Side-chain replacements in a minibinder against FliT

The starting design was a helical minibinder of 94 residues, and its target was the flagellar protein FliT from Burkholderiaceae. Every structure and binding outcome described here was predicted by computation, and none was measured.

Target sequence: MNSRELAASLLTLSLSIERAALEADWLEAARLGEERSPLLMLLTADADDETRDIARRIQAINESVLTMAAIGKDELQTEYRVAMSRTNATKEYHRIAML

Starting binder sequence: MIEEKLEEYKEKVREKLEELFENGKISPEEFEMLEDYIDAYEEEILDNEDDDPEEKEAKLLRLMQKVAAFFFAVAFDSDELDELLDEEEEEEER

Structure prediction before any mutation:
Amino acid sequence: MNSRELAASLLTLSLSIERAALEADWLEAARLGEERSPLLMLLTADADDETRDIARRIQAINESVLTMAAIGKDELQTEYRVAMSRTNATKEYHRIAML
Amino acid sequence: MIEEKLEEYKEKVREKLEELFENGKISPEEFEMLEDYIDAYEEEILDNEDDDPEEKEAKLLRLMQKVAAFFFAVAFDSDELDELLDEEEEEEER
Repeated sequence: MNSRELAASLLTLSLSIERAALEADWLEAARLGEERSPLLMLLTADADDETRDIARRIQAINESVLTMAAIGKDELQTEYRVAMSRTNATKEYHRIAML
Repeated sequence: MIEEKLEEYKEKVREKLEELFENGKISPEEFEMLEDYIDAYEEEILDNEDDDPEEKEAKLLRLMQKVAAFFFAVAFDSDELDELLDEEEEEEER
């Protein structure tokens, strides 16, 4: 597979990762990312301008996907604080009651 | 079956949680947070008598995917292309 064919395959995988993230299928996004990672390592410093343009597109996709994941991470942390707020109130009540 | 798919997802989430912890990608505090998060919200979903079993399974699957988003946020390597793109003469931003 030549460098341009490799770059095109990587772009297709990257678009599939973004699609999975948009559908909130993060297990699939992660699976595709693990499939993509070794292929990314095959890109070389002697890449031509078209390959570098594709790499910039892949970088933009990476940023988009990470932004979506960070939003989900922040939501989880907020929901955790809500859950622990109830738990902490219960633990504090229990601790006081045992004194 | 949906029940088998849910169990498969839960196993994958636990395996990934342990992997990330062993690889230093998440702290012991984050490990405990994620376990506590899953336990608290799984219990809430299962205890909701307004939902039928299919709705509960769908909510549990979405819970697993939210945990997987956390995994993705901490593990996804966005730097692999930096060296290739740094060889361009320019990295001026606007």

The binder's third helix ran through the middle of the interface. Its Q65 hydrogen-bonded to target D25 and to the backbone of target W26 and L27, while its F72 sat among the target's I17, W26, A29, A30, V65 and A69. On one side, the binder's second helix lay along target L76, E79 and Y80. On the other, a loop led into the fourth helix, whose leucines met target residues including L40, A55 and I58. The first helix reached target L27 and E34.

Each mutant was made from, and compared with, the best design so far, called the template. Replacements always refer to binder residues.

Mutant 1. M33->E replaced a second-helix methionine that rested against target Q77 and Y80. On this prediction, the replacement would make binding about the same, and it was not kept. The glutamate still lay against Y80 and now hydrogen-bonded to Q77, so a polar contact may have made up for the lost nonpolar one.

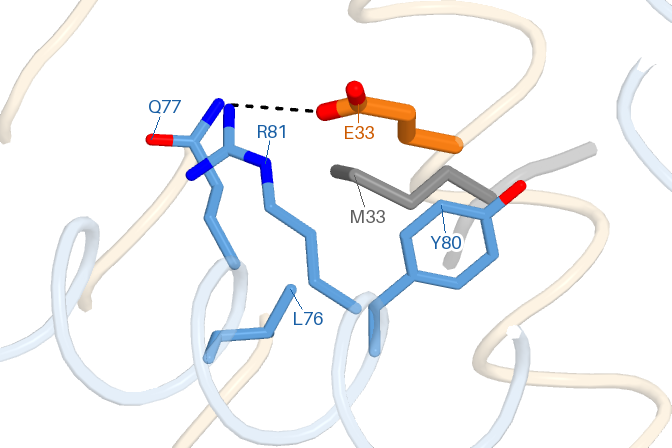
M33->E near target L76, Q77, Y80 and R81, with the old side chain in gray, the new one in orange and target residues in blue. Each close-up shows one of several predicted models, with close polar atoms joined by dashes; the text follows the consensus of the predictions, so the two can differ.

Mutant 2. K66->H removed a third-helix lysine that formed a salt bridge with target E79. When it was applied, contact with the target was expected to stay about as strong, and the template stood. Histidine only grazed target L76 and E79. Either the bridge was worth little, or a new one between binder E30 and target K73 helped to offset its loss.

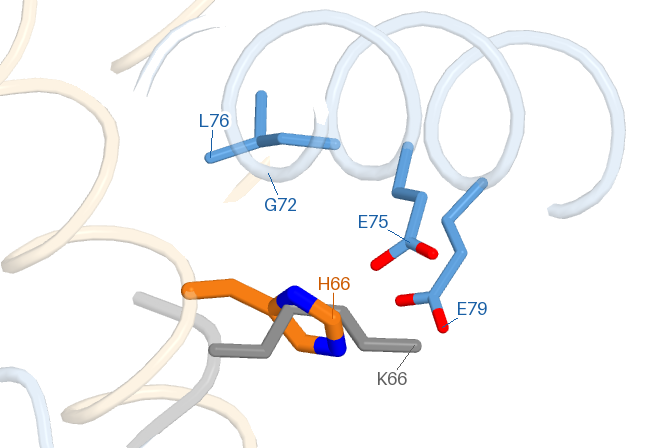
K66->H beside target G72, E75, L76 and E79.

Mutant 3. F70->Y added a hydroxyl to a third-helix ring that lay across target K73, L76 and Q77. The variant, modelled in complex with the target, was seemingly a stronger binder, and it became the template. Tyrosine touched the same residues, so its contacts did not explain the gain. A ring with a polar tip may suit a patch where leucine is flanked by lysine and glutamine.

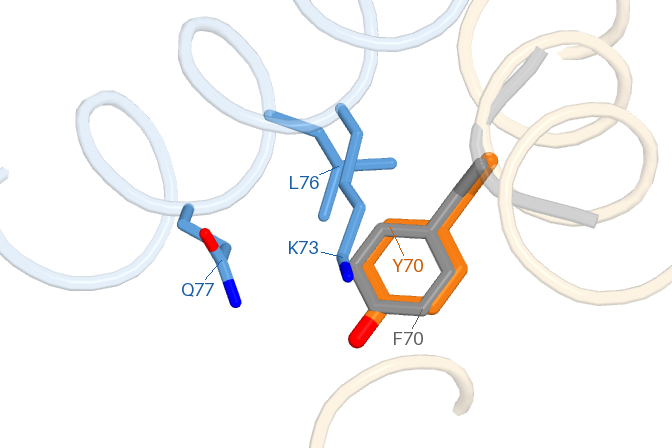
F70->Y with target K73, L76 and Q77.

Mutant 4. E44->A, K66->E and A69->L came together. In the template, binder E44 paired with target R86, binder K66 paired with target E75 and E79, and binder A69 touched target W26. With these replacements, the binder was predicted to bind about equally well, and none was kept. The salt bridges disappeared, while the leucine reached target A69, G72 and K73 as well as W26. Added packing may have balanced the lost charge pairs, or each change may have mattered little.

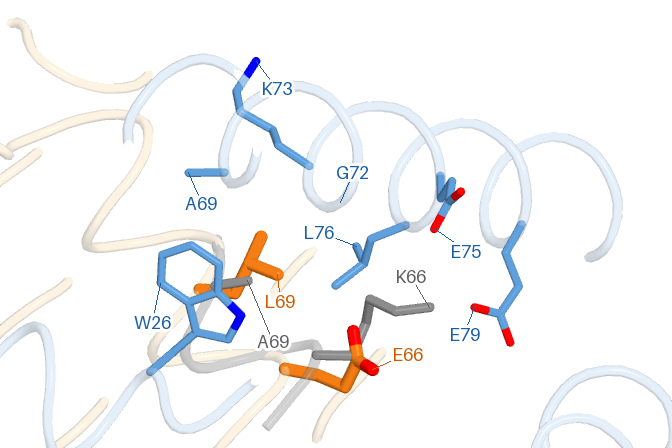
A69->L and K66->E among target W26, A69, G72, K73, E75, L76 and E79.

Mutant 5. Y70->N put a small amide in place of the ring that covered target K73, L76 and Q77. On this prediction, binding would be far weaker, and tyrosine stayed. Asparagine still met K73 and L76 but lost Q77, and the binder's nearby F72 and A73 also lost contacts. Both phenylalanine and tyrosine had served here, which suggested that the broad aromatic face was what this patch needed.

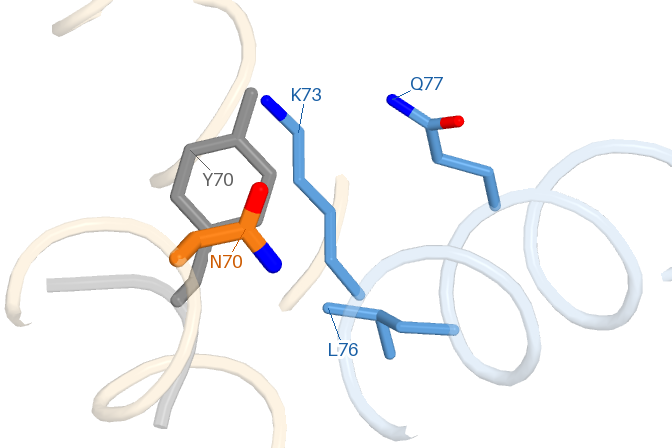
Y70->N with target K73, L76 and Q77.

Mutant 6. E80->T shortened a fourth-helix glutamate that hydrogen-bonded to target S37 and leaned on target L40. When it was applied, binding was expected to persist much as before, and the template was unchanged. Threonine kept the L40 contact without the hydrogen bond. That bond probably added little, as is common where water competes for the same partners.

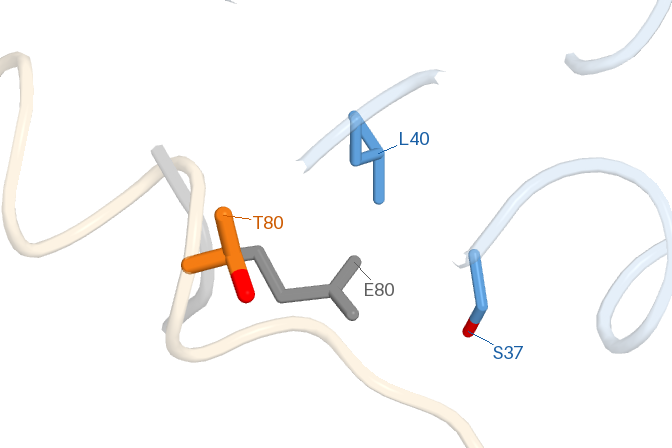
E80->T beside target S37 and L40.

Mutant 7. A68->M enlarged a third-helix alanine set against target W26 and L27. The modelled variant was seemingly a weaker binder and was discarded. Methionine found no new partners, and binder K16 and Y41 lost their contacts with target E34 and E79, respectively. Alanine probably filled the available space already, so a longer side chain may have shifted how the binder sat.

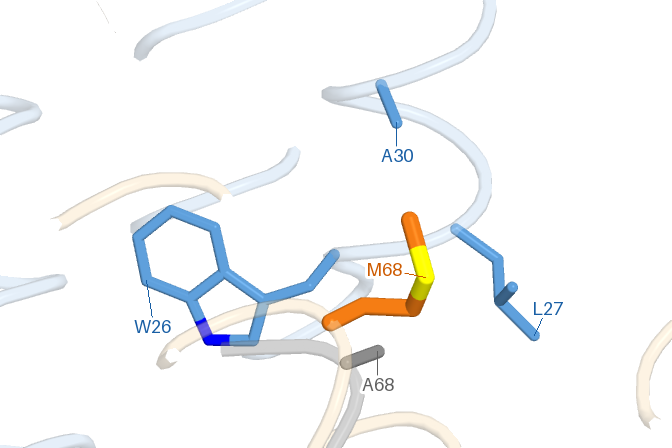
A68->M beside target W26, L27 and A30.

Mutant 8. Y41->N removed a second-helix ring that touched target E79 and A83 and hydrogen-bonded to the backbone of E79. With this replacement, the binder was predicted to bind about as well, and the template stood. Asparagine made no lasting contact, while binder Y70 gained a hydrogen bond to target Q77. Unlike the ring at position 70, this one appeared dispensable, perhaps because it lay toward the edge of the site.

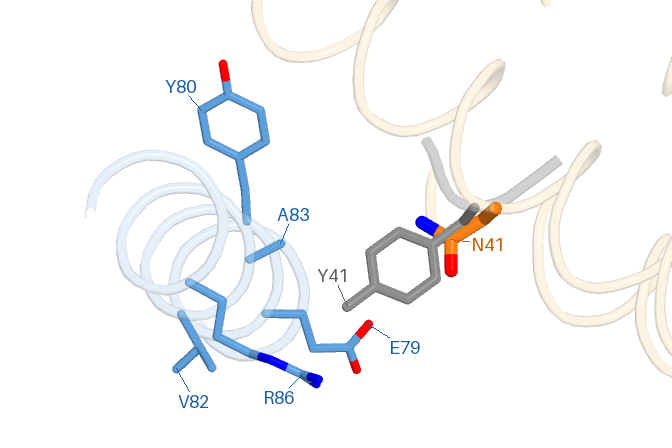
Y41->N near target E79, Y80, V82, A83 and R86.

Mutant 9. E92->W changed a residue near the binder's C-terminus that had no consistent contact with the target. On this prediction, it would make no real difference to binding, and it was not kept. Tryptophan found no partner either, and a large hydrophobic group presumably offers little without a surface to cover.

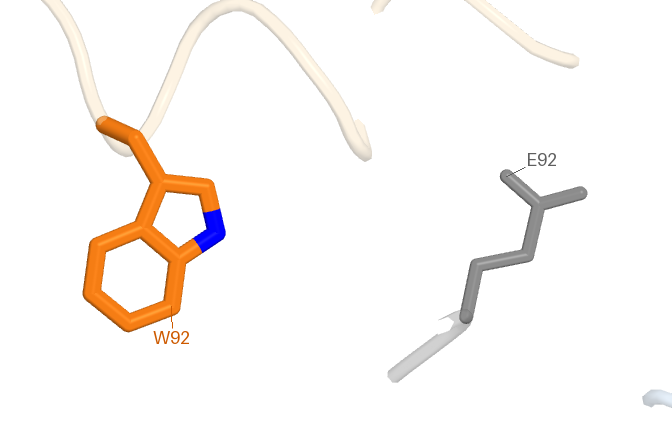
E92->W, with the old binder laid onto the new pose and no target residue close enough to be drawn.

Mutant 10. K12->F, F76->Y and E87->A were combined. Binder K12 and E87 had no stable partners, whereas F76, in the loop after the third helix, lay against target R36, N62 and L66. When all three were applied, binding was expected to weaken, and they were dropped. Yet the new phenylalanine touched target L27, A30 and E34, and the tyrosine added hydrogen bonds to R36 and N62. The alanine made no contact. These additions did not explain the decline, and no single replacement could be blamed.

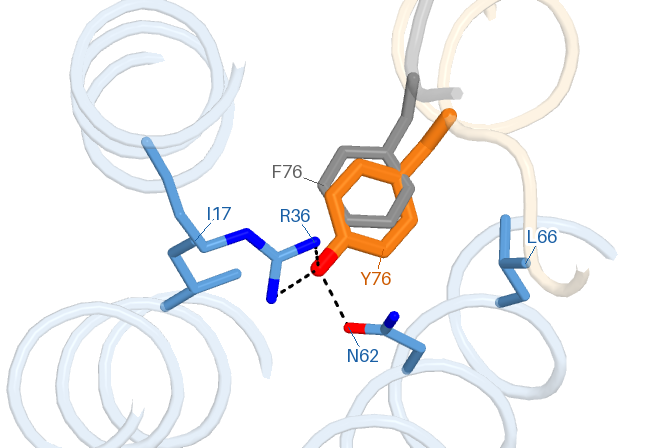
F76->Y among target I17, R36, N62 and L66.

Mutant 11. Y41->H, K66->R and E87->I came together. Binder Y41 had met target E79 and A83, binder K66 had paired with target E75 and E79, and binder E87 had no regular partner. Modelled in complex, the variant was seemingly a weaker binder, so the template remained. Histidine only brushed E79, arginine kept just the E79 bridge, and isoleucine stayed out of contact. Positions 41 and 66 had each tolerated a replacement alone, so the cause was unclear. Both this mutant and the last had lost E87, but that change was never isolated.

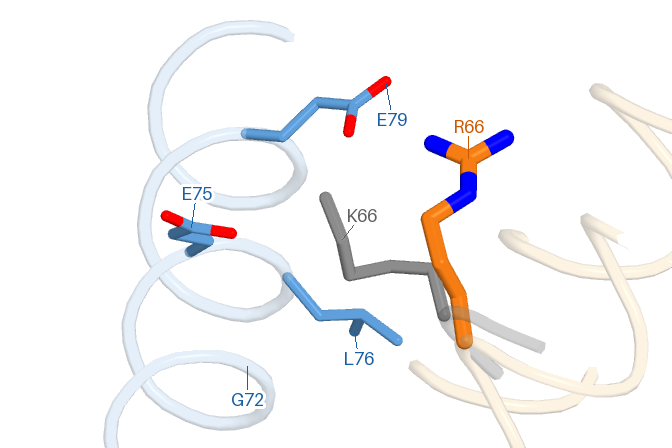
K66->R beside target G72, E75, L76 and E79.

Mutant 12. K66->H was tried again, now on the template carrying Y70, where the lysine touched target G72 and L76 and paired with target E75 and E79. With histidine there, the binder was predicted to bind about equally well, and lysine stayed. Histidine made only glancing contact with L76, which supported the inference that these salt bridges were not essential.

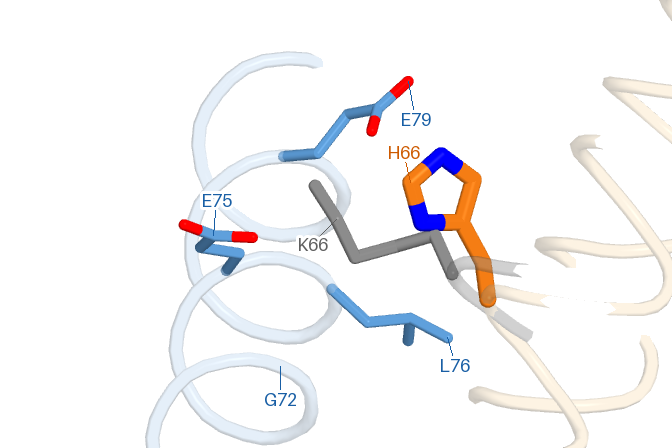
K66->H in the Y70 template, near target G72, E75, L76 and E79.

Mutant 13. M64->K replaced a third-helix methionine that had no persistent contact with the target. On this prediction, the replacement would make binding stronger, and the mutant became the template. Lysine lay against target L27, which binder Y9 no longer touched, and binder Y70 hydrogen-bonded to target Q77. The lysine's hydrocarbon stem may have covered the leucine while its charge stayed in water. The Q77 bond was a less convincing explanation, since mutant 8 had formed it without benefit.

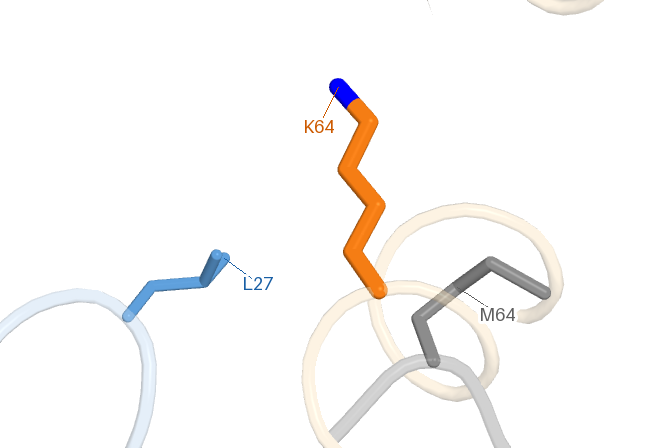
M64->K beside target L27.

Mutant 14. E32->L, A68->E and F76->I were combined. Binder E32 had no regular partner, binder A68 rested on target W26 and L27, and binder F76 met target R36, N62 and L66. When they were applied, contact with the target was expected to weaken, and none was kept. The leucine made no contact, the glutamate hardly reached W26 and L27, and the isoleucine retained only L66. Neighbouring binder K64 and Q65 lost target L27 and D25, respectively. A larger, charged residue at position 68 was a plausible cause, given mutant 7, but it was not tested alone.

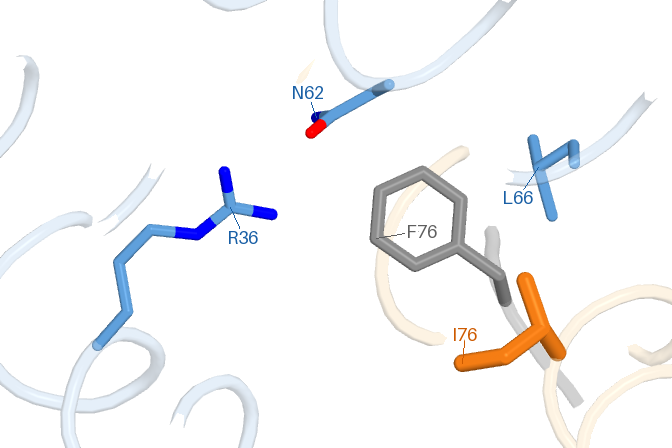
F76->I near target R36, N62 and L66.

Mutant 15. F76->N removed, on its own, the loop ring that lay against target R36, N62 and L66. The modelled variant was seemingly no different as a binder, and the template stood. Asparagine held no contact, although binder F72 now reached L66 and may have compensated. The ring was apparently not required, which cautioned against blaming position 76 for mutants 10 and 14.

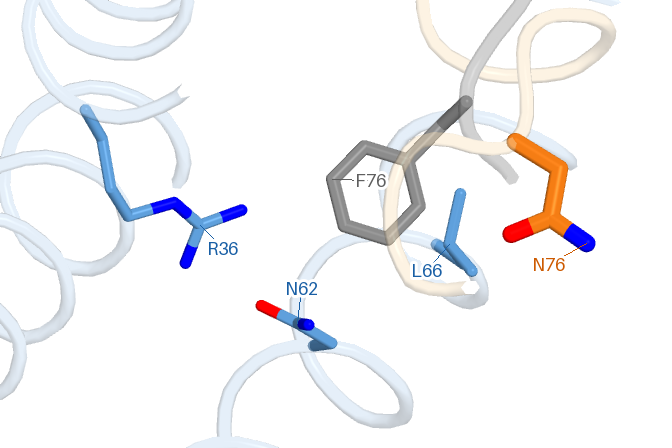
F76->N near target R36, N62 and L66.

Mutant 16. F72->W, A73->V and D82->N came together. Binder F72 occupied the hydrophobic patch formed by target I17, W26, A29, A30, V65 and A69. Binder A73 touched target A69 and K73, and binder D82 hydrogen-bonded to target Q59. With these replacements, the binder was predicted to bind better, and all three entered the template. Each new residue kept its predecessor's partners. Tryptophan and valine may have filled the space more completely, and asparagine preserved the hydrogen bond without a charge, but their contributions could not be separated.

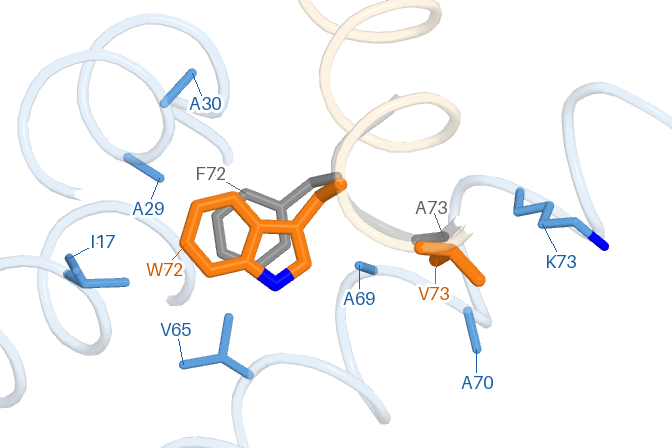
F72->W and A73->V among target I17, A29, A30, V65, A69, A70 and K73.

Mutant 17. D36->E, K66->L and N82->S were combined. Binder D36 hydrogen-bonded to target Y80, binder K66 paired with target E79, and binder N82 hydrogen-bonded to target Q59. On this prediction, the set would leave binding about the same, and it was not adopted. Glutamate kept the Y80 bond, leucine settled against target G72 and E75, and serine lost Q59. Binder R62 took over the pairing with E79, which may have made the lysine easier to spare.

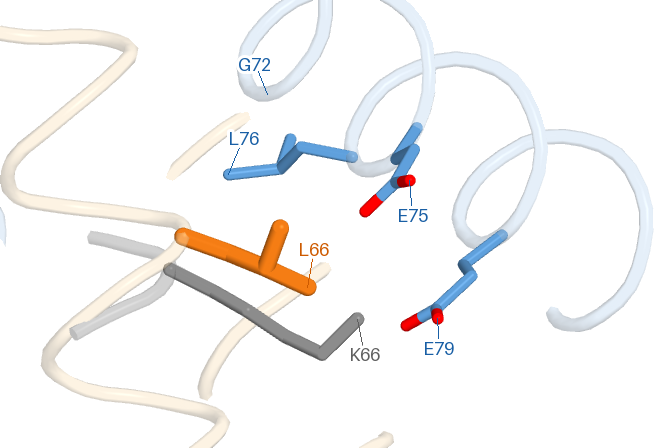
K66->L beside target G72, E75, L76 and E79.

Mutant 18. A69->W put the largest side chain in place of a third-helix alanine that touched target W26. When it was applied, binding was expected to weaken greatly, and alanine stayed. The tryptophan met target W26, A69, I71 and G72 and hydrogen-bonded to the backbone of target M68 and A69, so the loss was not for lack of contacts. Leucine had been accommodated here in mutant 4, albeit with other changes. The rigid double ring probably exceeded the room between the helices.

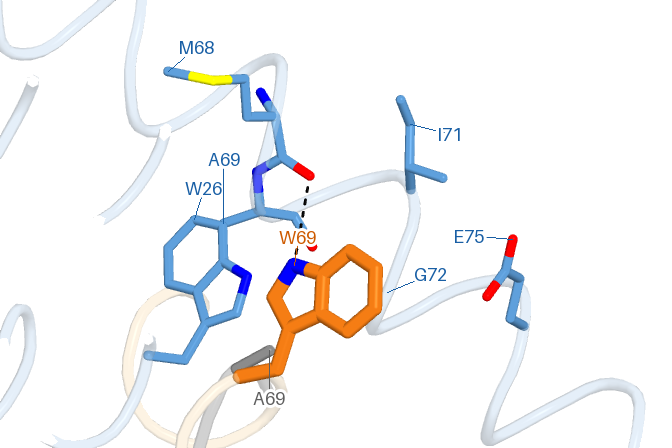
A69->W among target W26, M68, A69, I71, G72 and E75.

Mutant 19. V67->I lengthened a third-helix valine that only skimmed target L76. The variant, modelled with the target, was seemingly no different as a binder and was not kept. Isoleucine made equally faint contact, so the extra carbon probably covered little new surface.

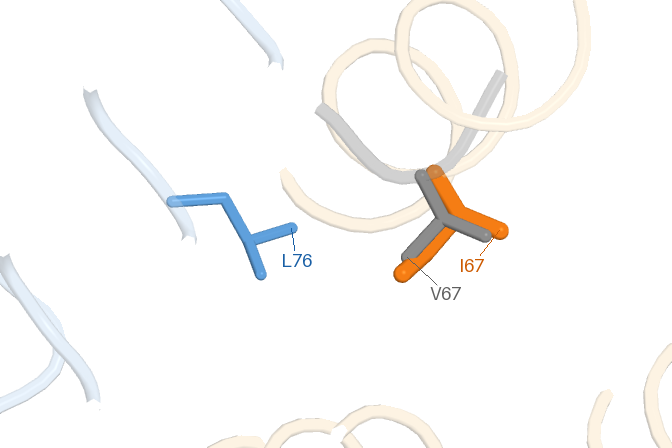
V67->I near target L76.

The best design overall was mutant 16, which carried M64->K, F70->Y, F72->W, A73->V and D82->N. It was predicted to bind far better than the starting design, and its interface was modelled with confidence.

Final binder sequence: MIEEKLEEYKEKVREKLEELFENGKISPEEFEMLEDYIDAYEEEILDNEDDDPEEKEAKLLRLKQKVAAYFWVVAFDSDELNELLDEEEEEEER

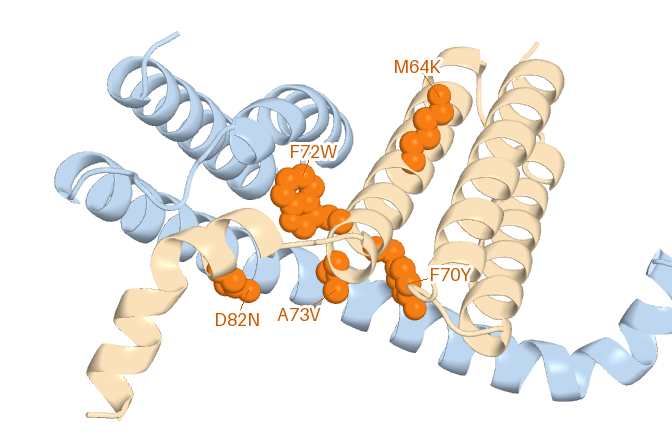
The whole final complex, with the target in pale blue, the binder in pale orange and side chains that differ from the start as orange spheres.

The predictions favored an interface carried by the binder's third helix. Position 70 needed an aromatic ring across target K73, L76 and Q77, with tyrosine preferred to phenylalanine. Lysine was favored over methionine at position 64, beside target L27. Tryptophan at 72 and valine at 73, on the hydrophobic surface around target W26 and A69, were favored as a set with asparagine at 82. Binder Q65, Y37, L81 and L85 also sat in the final interface, but they were never replaced, so their importance was untested.

The predictions favored keeping alanine at binder position 68 and avoiding both tryptophan at 69 and a small polar residue at 70. Positions 33, 41, 66, 67, 76, 80 and 92 each accepted a single replacement with little computed effect. On this evidence, FliT favored side chains sized to fit its central surface, while extra contacts, hydrogen bonds and salt bridges were no guarantee of stronger predicted binding.